# Side-chain replacements in a minibinder against a Bacteroidales fimbrillin family protein

The target was a fimbrillin family protein from Bacteroidales.

Target sequence: MKRSLILLGAVTATLASCSKSEVVDVNDSQAIGFETFVNKSTRAVTNDEGTVTDKLLDFYVYGGSNESQNLFAGDKVYRSSASDPWKYDNTKYWFKNRTYKFAAISPGAGANLSANFGYSDGHLELTATVDNATANQYDLVYGEATKTTLEDLSSVGTVAFNLGHILSKIRILFEKNSNFGKETQLVITNLTLAGANTSTGSGIFSKGVYKYNNGWTWTKAAEGSADVTFSTSTSYTVTDKSITGETSVEEVGQTFYVIPQTPDSGVKLSFTVQLQEHNGTDWENVGSAQTLTKTIATAQATWNSNNIYTYKVKLSETTLPGDDRYAIDFSATVDSWGTDNTPVDVDFAN

Starting binder sequence: SVFDFSRLRNRPGASEEFFRLLRVLERTAEIYDRDFRGSGDEEEEEEFTRYVRAMERSLRREDFQLFRYLFRRIRERFPVLDELPAV

A model of the two together, with the target as the first chain:
Amino acid sequence: MKRSLILLGAVTATLASCSKSEVVDVNDSQAIGFETFVNKSTRAVTNDEGTVTDKLLDFYVYGGSNESQNLFAGDKVYRSSASDPWKYDNTKYWFKNRTYKFAAISPGAGANLSANFGYSDGHLELTATVDNATANQYDLVYGEATKTTLEDLSSVGTVAFNLGHILSKIRILFEKNSNFGKETQLVITNLTLAGANTSTGSGIFSKGVYKYNNGWTWTKAAEGSADVTFSTSTSYTVTDKSITGETSVEEVGQTFYVIPQTPDSGVKLSFTVQLQEHNGTDWENVGSAQTLTKTIATAQATWNSNNIYTYKVKLSETTLPGDDRYAIDFSATVDSWGTDNTPVDVDFAN
Amino acid sequence: SVFDFSRLRNRPGASEEFFRLLRVLERTAEIYDRDFRGSGDEEEEEEFTRYVRAMERSLRREDFQLFRYLFRRIRERFPVLDELPAV
């Protein structure tokens, strides 16, 4: 009744004069509008992709005023192209003398993402599930905005979200040392990434809660989280990255999105390597394929929000044929995914 | 045997990695040496070629390609093996 009494009291006094102003009340209303951009690190830090401002075509808004706290309840804000304005259905309008708190996500809530908005703190609590199938993975972005309206709405402006990446991005890259024979390539198959601790519940967890509790945190969901093994059916053909006189090669590898976490005892990378030699016509297998593993220790697999973890696997030929023919020269680097923060690069030789 | 890798073990520049690889080549050669008798022919290149052909007929294709690959890789690193025919 407090809100109704305020409006009724103002309407009673204003109805005496508002019957004159109802003809022009459109000029007293300002539509709530949204805009956004996705934070990205500088190219000097990483040349990686993910959700970027020019590719973002929708986001979902939660929040409202102190008097209407769920005015937006995951409403879709969309555009047809990067050059088109943002719009949403069922246009809503600013009220004077209010404190508005908003939060935005992309993608929207659904089977693998739930969102609960709390007006008092202006935060979403998110529960996210990451699928082991790369086609079903997503780059989750999040941002908040606050607007306080005054008596004069003409300066309220657009609600601008600065969306940040809240997951961790994992890049597995393969390289071939030039110390193999001439006219050779490596074929990588059966790539998997799993927790190094194989005890149930100790692996890479698939479902997490993103919540503000004296800082933003990810925690393992109490229910419905299972250990996940990331895998792909993709075959990777790895050639020499750089030989004297060559100018460019494309990165060869796989990307995974993960809930930020520190897997117990680190993670295990597994893949199969087949050496091939060109005979002038076709590529021929040289010996049998071999399965290799690399344990990535906890220090290199502490996955934080808004970071990209690059694990580079450089394969070298040893002079020992058979099971030990390949040596792994492993490096791990961490880059900021968004914002202009300089990450600490960490390179390890194995 | 048609070829004798033991002559190479005492050569300058040998390493443990070289000898491990040489053992694989010796083992491959041992498998096929028992099926061939030299005729007393002093033409070692012809006997080596016959052994290589016999290995090609007896090994899986990928295993024969591994032998050829390793022989070339060893030859590139140890020029003393230029005394043997290319494979």
């Amino acid at each position: 009744m407090k809100r109704s009494l305020i409006l009724l009291g103002a309407v009673t006094a204003t109805l005496a004069s508002c019957s004159k102003s109802e003809v022009v009340d459109v000029n007293d209303s300002q539509a709530i509008g949204f805009e956004t951009f996705v934070n990205k690190s500088t190219r000097a830090v990483t040349n990686d992709e993910g959700t970027v401002t020019d590719k973002l075509l929708d986001f979902y808004v939660y929040g409202g005023s102190n008097e209407s706290q769920n005015l937006f309840a995951g409403d879709k804000v969309y555009r047809s192209s990067a050059s088109d304005p943002w719009k949403y259905d069922n246009t809503k309008y600013w009220f004077k003398n209010r404190t508005y708190k908003f939060a935005a996500i992309s993608p929207g809530a659904g089977a693998n993402l739930s969102a609960n908005f709390g007006y008092s703190d202006g935060h979403l609590e998110l529960t996210a599930t990451v699928d082991n199938a790369t086609a079903n993975q997503y780059d989750l972005v999040y941002g908040e905005a606050t607007k306080t309206t005054l008596e004069d709405l003409s300066s309220v402006g657009t609600v601008a979200f600065n969306l940040g990446h809240i997951l961790s991005k994992i890049r597995i890259l393969f390289e071939k040392n030039s110390n193999f024979g001439k006219e050779t390539q490596l074929v990588i198959t059966n790539l998997t990434l799993a927790g190094a601790n194989t005890s149930t519940g100790s692996g890479i967890f698939s479902k997490g809660v993103y919540k503000y509790n004296n800082g933003w945190t990810w925690t393992k969901a109490a229910e419905g989280s299972a250990d996940v093994t990331f895998s792909t059916s993709t075959s990777y053909t790895v050639t020499d990255k750089s030989i004297t006189g060559e100018t460019s090669v494309e990165e060869v590898g796989q990307t995974f999105y993960v809930i930020p976490q520190t897997p117990d005892s680190g993670v295990k990378l597994s893949f199969t390597v087949q050496l091939q030699e060109h005979n002038g016509t076709d590529w021929e297998n040289v010996g049998s394929a071999q399965t290799l593993t690399k344990t990535i220790a906890t220090a290199q697999a502490t996955w934080n929000s808004n970071n990209i973890y690059t694990y580079k696997v450089k394969l070298s030929e040893t002079t020992l044929p058979g099971d030990d023919r390949y040596a792994i020269d492993f490096s791990a680097t961490v880059d900021s995914w968004g914002t202009d923060n300089t990450p600490v690069d960490v390179d390890f030789a194995n | 045997s048609v070829f004798d890798f033991s002559r190479l073990r005492n050569r300058p520049g040998a390493s443990e990695e070289f000898f491990r690889l040489l053992r694989v080549l010796e083992r491959t050669a041992e498998i096929y040496d028992r099926d061939f008798r030299g005729s007393g022919d002093e033409e070692e290149e012809e006997e080596f070629t016959r052994y290589v052909r016999a290995m090609e007929r007896s090994l899986r294709r990928e295993d024969f390609q591994l032998f050829r690959y390793l022989f070339r890789r060893i030859r590139e690193r140890f020029p003393v093996l230029d005394e043997l025919p290319a494979v």

All structures and effects on binding were predicted computationally, and none was measured.

## Contacts on the binder's helices

Trial 1 changed binder arginine 61 to glutamine. Arg61, in helix 3, formed a salt bridge with target Glu284. In summary, the replacement was a large predicted setback, and the starting design was kept. The variant could not be placed reliably on the target. Glutamine can form hydrogen bonds but has no charge, so the lost attraction to the glutamate was a plausible cause.

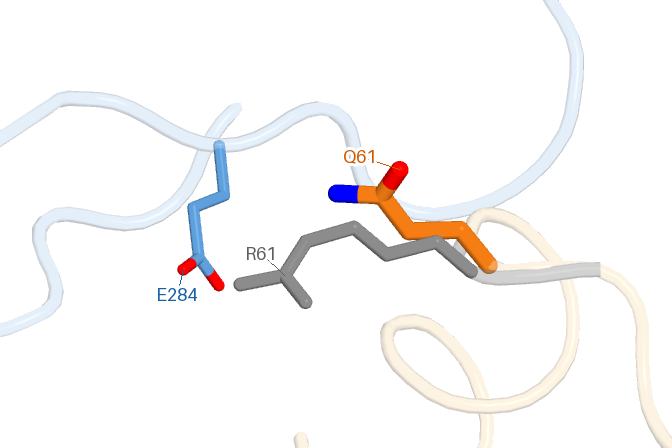
Binder arginine 61 to glutamine beside target Glu284, with the old side chain in gray, the new one in orange and the target in blue. In every panel, a dashed line is a polar contact in that particular model; the discussion ignores those that don't recur across predictions.

Trial 2 changed glutamine 65 to glutamate and tyrosine 69 to phenylalanine, both in binder helix 4. Gln65 only grazed target Glu284, Asn285 and Val286. Tyr69 lay against target Gly181, Leu275, Val286 and Glu317, and hydrogen bonded to Glu317 and the Gly181 backbone. Judged against the best design so far, the pair conferred greatly diminished predicted binding. No dependable arrangement of the complex emerged. Either the missing tyrosine hydroxyl or the new negative charge near target Glu284 could have been responsible.

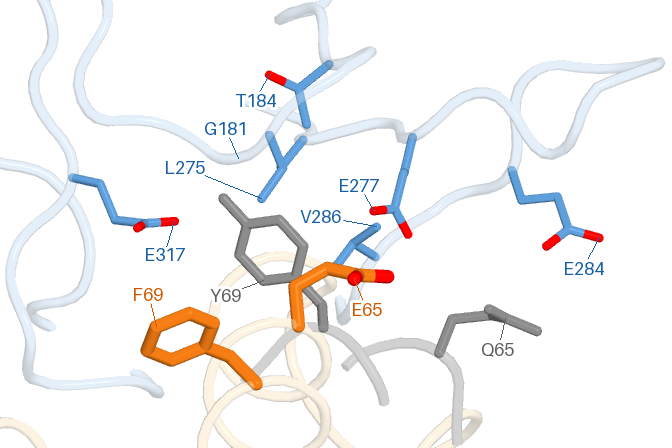
Binder glutamine 65 to glutamate and tyrosine 69 to phenylalanine, overlaid on the earlier pose near target Gly181, Glu284, Val286 and Glu317.

Trial 3 changed arginine 77 to histidine in binder helix 4, where the arginine made only marginal contact with target Thr319. The replacement was predicted to make a much worse binder. The variant's position on the target was uncertain. So slight a contact did not explain the result, although the arginine may have offered longer-range attraction to this acidic part of the target.

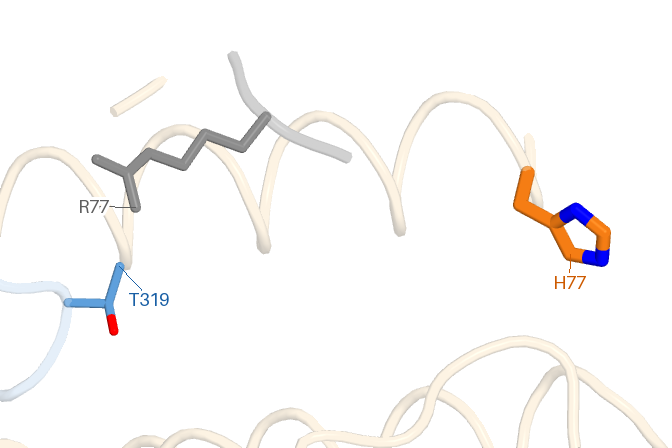
Binder arginine 77 to histidine, overlaid on the earlier pose beside target Thr319.

Trial 4 changed binder valine 24 to leucine and arginine 61 to alanine. Val24, in helix 2, rested on target Pro321, while Arg61 paired with target Glu284. The computed result was a large setback. No trustworthy contacts could be assigned. Loss of the charge at position 61 would fit with trial 1, but the bulkier leucine might also have contributed.

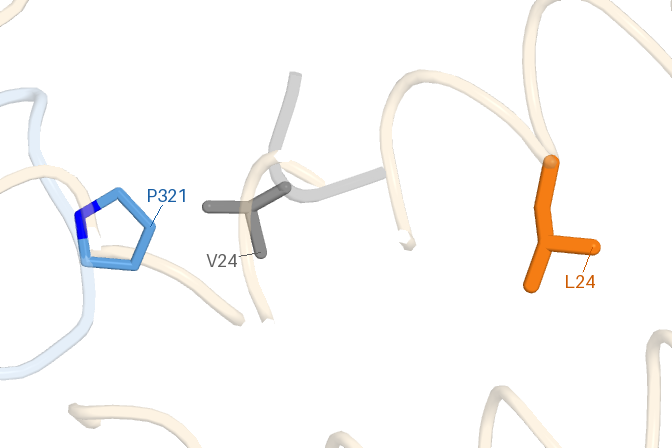
Binder valine 24 to leucine, overlaid on the earlier pose beside target Pro321.

## Helix 4 and the loop before it

Trial 5 changed arginine 72 to valine in binder helix 4. Arg72 formed a salt bridge with Glu277, on a strand of the target. Relative to the best design so far, the replacement conferred much weaker modelled binding. The complex was left without a well-defined geometry. Valine is short, uncharged and poorly suited to helices, so it probably gave up the ion pair and may have weakened the helix too.

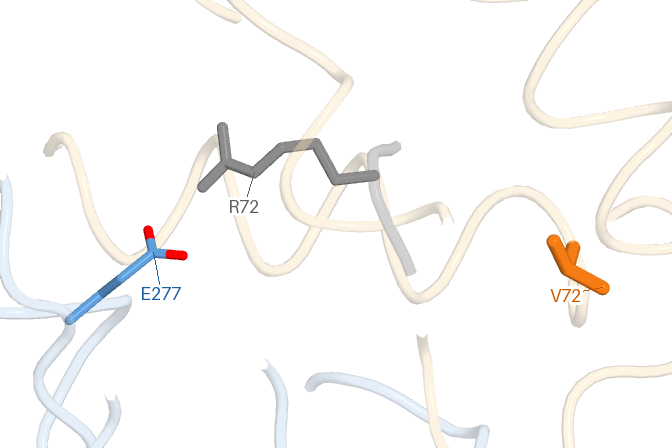
Binder arginine 72 to valine, overlaid on the earlier pose beside target Glu277.

Trial 6 changed leucine 66 to phenylalanine and tyrosine 69 to phenylalanine in binder helix 4. Leu66 sat against target Val286 and Gly287, and Tyr69 hydrogen bonded to target Gly181 and Glu317. The pair made for a much worse predicted binder. Its placement was unreliable. As in trial 2, the missing hydroxyl was a possible cause, but its effect could not be separated from that of a larger ring at position 66.

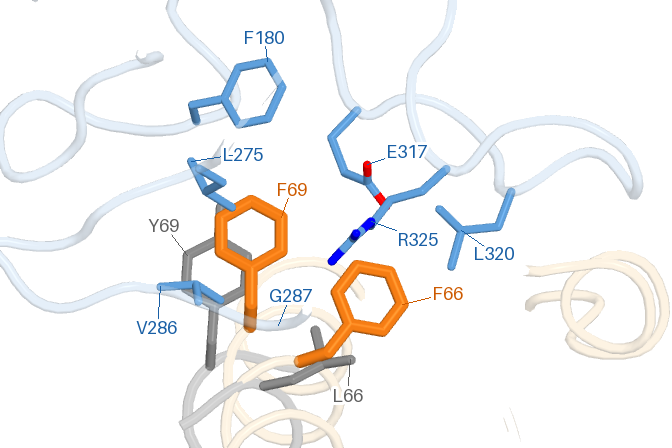
Binder leucine 66 to phenylalanine and tyrosine 69 to phenylalanine, with target residues including Leu275, Val286, Gly287 and Glu317.

Trial 7 changed arginine 73 to aspartate in binder helix 4. Arg73 formed a salt bridge with target Glu317, hydrogen bonded to the backbone of target Asn179, and lay along the adjacent Phe180 and Gly181. In summary, the prediction was a severe setback. No convincing binding mode was found. The short, negative aspartate would probably repel Glu317 and fall short of the target backbone.

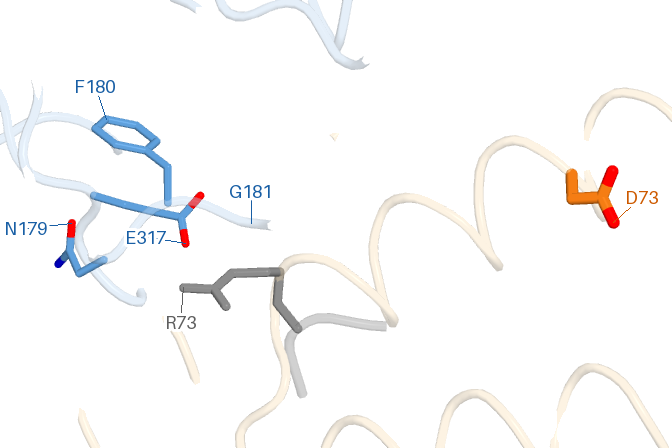
Binder arginine 73 to aspartate, overlaid on the earlier pose with target Asn179, Phe180, Gly181 and Glu317.

Trial 8 changed glutamate 62 to aspartate in the binder loop between helices 3 and 4. Glu62 touched target Asn285 and Gly287 and shared a backbone-to-backbone hydrogen bond with the latter. Judged against the best design so far, the replacement sharply diminished predicted binding. The variant's contacts could not be established. Because the charge was unchanged, the shorter reach or different backbone preferences of aspartate may have disturbed the loop.

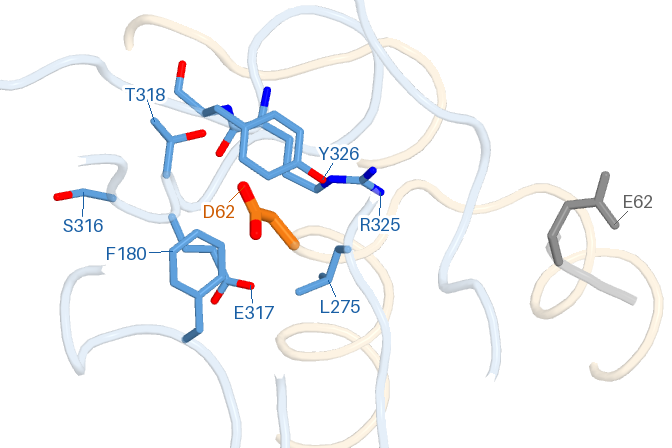
Binder glutamate 62 to aspartate, overlaid on the earlier pose, with target residues including Phe180, Glu317, Arg325 and Tyr326.

Trial 9 changed binder tyrosine 69 to arginine. The tyrosine combined packing against target Leu275 and Val286 with hydrogen bonds to target Gly181 and Glu317. The replacement was expected to make a far worse binder. It yielded no credible pose. Although acidic target residues lay nearby, a flexible, charged chain apparently could not substitute for a flat ring on this partly hydrophobic patch.

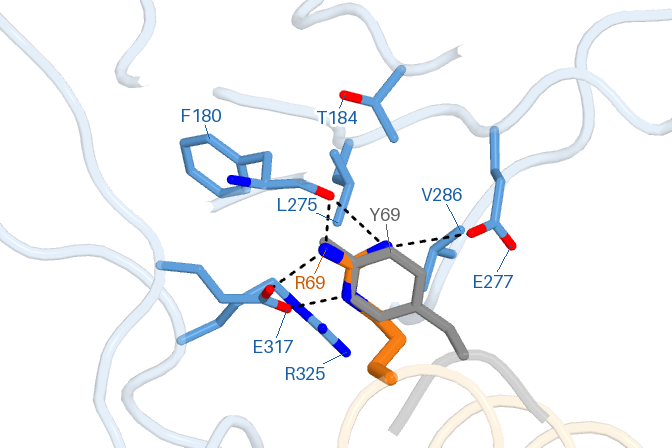
Binder tyrosine 69 to arginine, with target residues including Leu275, Glu277, Val286 and Glu317.

Trial 10 changed binder tyrosine 69 to asparagine, at the same contact with target Gly181, Leu275, Val286 and Glu317. The modelled outcome was a large setback, and the starting design remained the best design so far. The binder's orientation was unresolved. Asparagine can hydrogen bond, but it was probably too small to cover the hydrophobic surface or reach the tyrosine's polar partners.

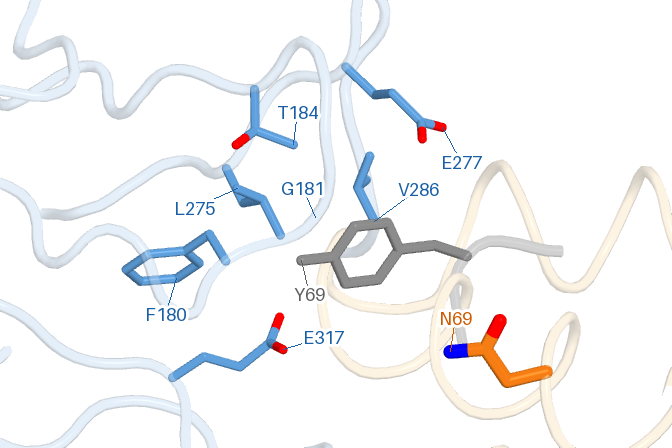
Binder tyrosine 69 to asparagine, overlaid on the earlier pose near target Gly181, Leu275, Val286 and Glu317.

Trial 11 changed glutamine 65 to alanine in binder helix 4, where the glutamine brushed target Glu284, Asn285 and Val286. Judged against the best design so far, the replacement conferred improved predicted binding, and it was carried forward. Ala65 touched the same residues just as lightly, but the binder shifted. Its Arg50 came to rest on target Leu320, while Arg20, Leu21 and Val24 of binder helix 2 lost their contacts with target Leu320, Thr319 and Pro321, respectively. The local contacts did not explain the gain, though a small, helix-favoring residue may have let the binder settle more comfortably.

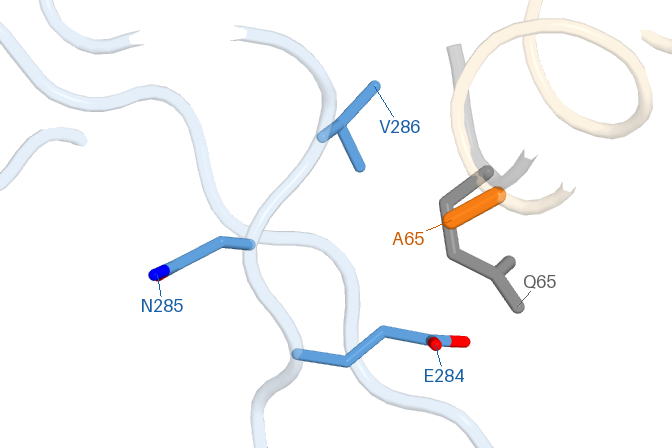
Binder glutamine 65 to alanine beside target Glu284, Asn285 and Val286.

## Helix 3 and the loop after it

Trial 12 changed arginine 50 to alanine in binder helix 3. In the design carrying Ala65, this arginine lay against target Leu320. The replacement made for a worse predicted binder and was not kept. Ala50 had no persistent target contact, and the pose shifted. Binder Arg60 gained a hydrogen bond to target Ser288, and binder Glu62 gained packing with target Asn285 and a backbone hydrogen bond with target Gly287. Binder Tyr69, however, lost contact with target Glu277. The gains apparently did not offset the lost packing.

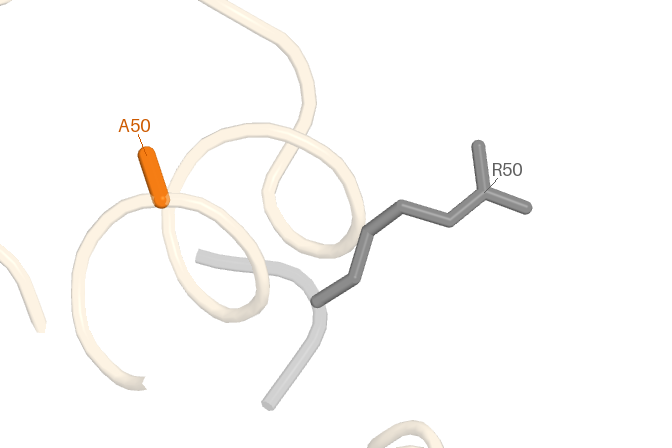
Binder arginine 50 to alanine, with the old binder overlaid on the new pose and no target residue near enough to be drawn.

Trial 13 changed binder arginine 50 to alanine and glutamate 62 to glycine. In the best design so far, Arg50 touched target Leu320, and the loop residue Glu62 had no consistent target contact. In summary, the pair was a predicted improvement, and both replacements were carried forward with Ala65.

The binder shifted so that Ala50 met target Thr318, while Gly62 made no lasting contact. Binder Tyr51 now lay against target Glu317 and Thr318 and hydrogen bonded to Glu317. Binder Leu66 left target Val286 and Gly287, and binder Tyr69 lost its packing against target Gly181. Comparison with trial 12 showed that the glycine made the difference when Ala50 was present, although it was never tried alone. Its flexibility may have let the loop bring helix 3 onto the target.

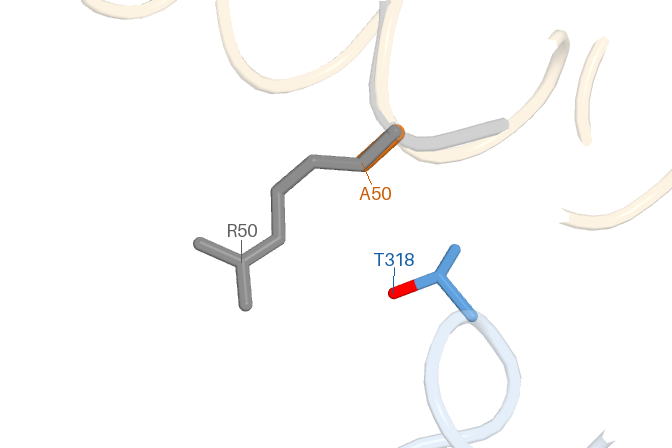
Binder arginine 50 to alanine beside target Thr318, with the old binder overlaid on the new pose.

Trial 14 changed tyrosine 51 to asparagine in binder helix 3. Tyr51 covered target Glu317 and Thr318 and hydrogen bonded to the glutamate. Compared with the best design so far, the replacement conferred greatly diminished computed binding. Asn51 made no stable contact, and the binder adopted a different pose. The ring and its far-reaching hydroxyl had probably helped anchor helix 3.

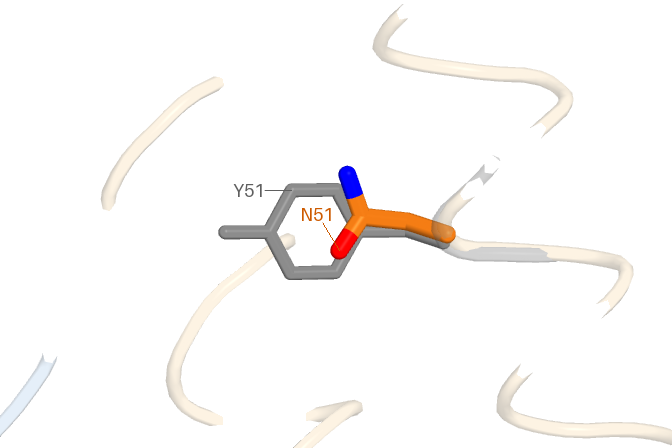
Binder tyrosine 51 to asparagine, with the old binder overlaid on the new pose and no target residue close enough to appear.

## Contacts around target Val286 to Ser288

Trial 15 changed tyrosine 69 to histidine and arginine 77 to leucine in binder helix 4. Tyr69 contacted target Leu275, Glu277, Val286 and Glu317, with hydrogen bonds to Glu317 and the Gly181 backbone. Arg77 only skimmed target Asn179. The pair was predicted to make a much worse binder.

His69 kept the packing with Leu275 and Val286 and the hydrogen bond to Glu317, but lost the Gly181 bond and the packing against both glutamates. Leu77 had no regular contact. Binder Arg73 gained a hydrogen bond to the backbone of target Phe180 and no longer lay against Gly181. The smaller ring may have been unable to span the site, but removing Arg77 had been costly in trial 3, so neither replacement could be singled out.

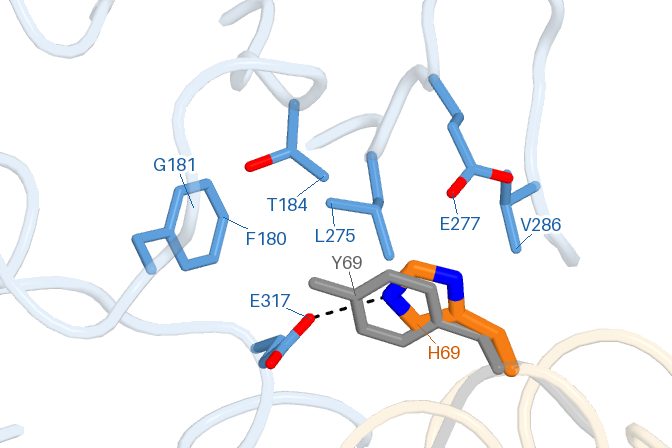
Binder tyrosine 69 to histidine, with target residues including Gly181, Leu275, Glu277, Val286 and Glu317.

Trial 16 changed aspartate 63 to threonine in the binder loop. Asp63 rested on target Gly287 and hydrogen bonded to the backbone of target Ser288. The predicted result was a large setback. The binder took up a different pose, with Thr63 against target Phe180. The branched, neutral threonine may have been unable to reproduce the aspartate's hydrogen bond or the loop shape it supported.

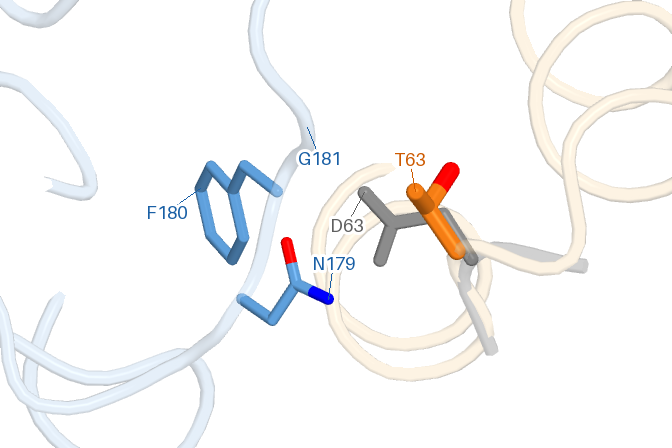
Binder aspartate 63 to threonine near target Asn179, Phe180 and Gly181, with the old binder overlaid on the new pose.

## The interface as a whole

The best design overall came from trial 13 and combined arginine 50 to alanine, glutamate 62 to glycine and glutamine 65 to alanine. Its predicted binding was far better than that of the starting design, and its interface was modelled with confidence.

Final binder sequence: SVFDFSRLRNRPGASEEFFRLLRVLERTAEIYDRDFRGSGDEEEEEEFTAYVRAMERSLRRGDFALFRYLFRRIRERFPVLDELPAV

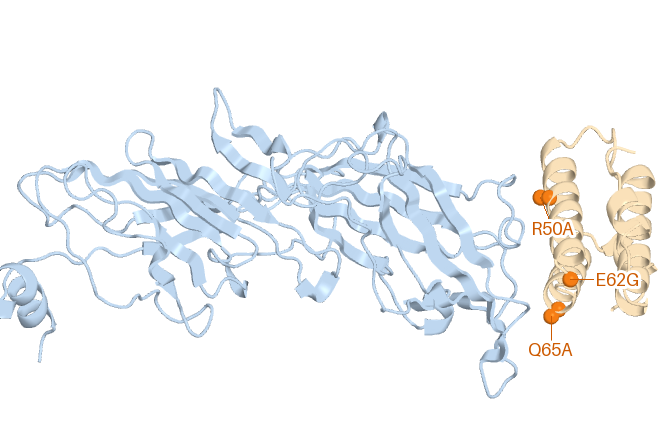
The final complex, with the target in pale blue, the binder in pale orange and the side chains that differ from the start as orange spheres.

The predictions favored a binder that surrounded target Glu317, using Tyr51 and Tyr69 for hydrogen bonds, Arg73 for a salt bridge and Leu70 for packing. Tyr69 also covered target Leu275 and Val286 and reached the Gly181 backbone, which suggested a need for both ring and hydroxyl. Long, positive side chains were favored at binder position 73, at 72 opposite target Glu277, and at 61 and 77, although the single replacements there were tested only in the starting design. In the final complex, binder Arg61 hydrogen bonded to target Gln290 and the Gly322 backbone. Binder Ala54, Arg57 and Leu66 gathered around target Pro321, but their individual contributions were not isolated.

In the binder loop, the predictions favored aspartate at 63, facing the backbone of target Ser288, and glycine at 62 when paired with alanine at 50. Alanine was also preferred at the lightly contacting position 65. The predictions disfavored removing or reversing the charges at binder positions 61, 72, 73 and 77, shortening either interface tyrosine, or exchanging Tyr69 for arginine. Both predicted gains came with smaller side chains and a shifted pose, while Tyr69, Arg72 and Arg73 were retained.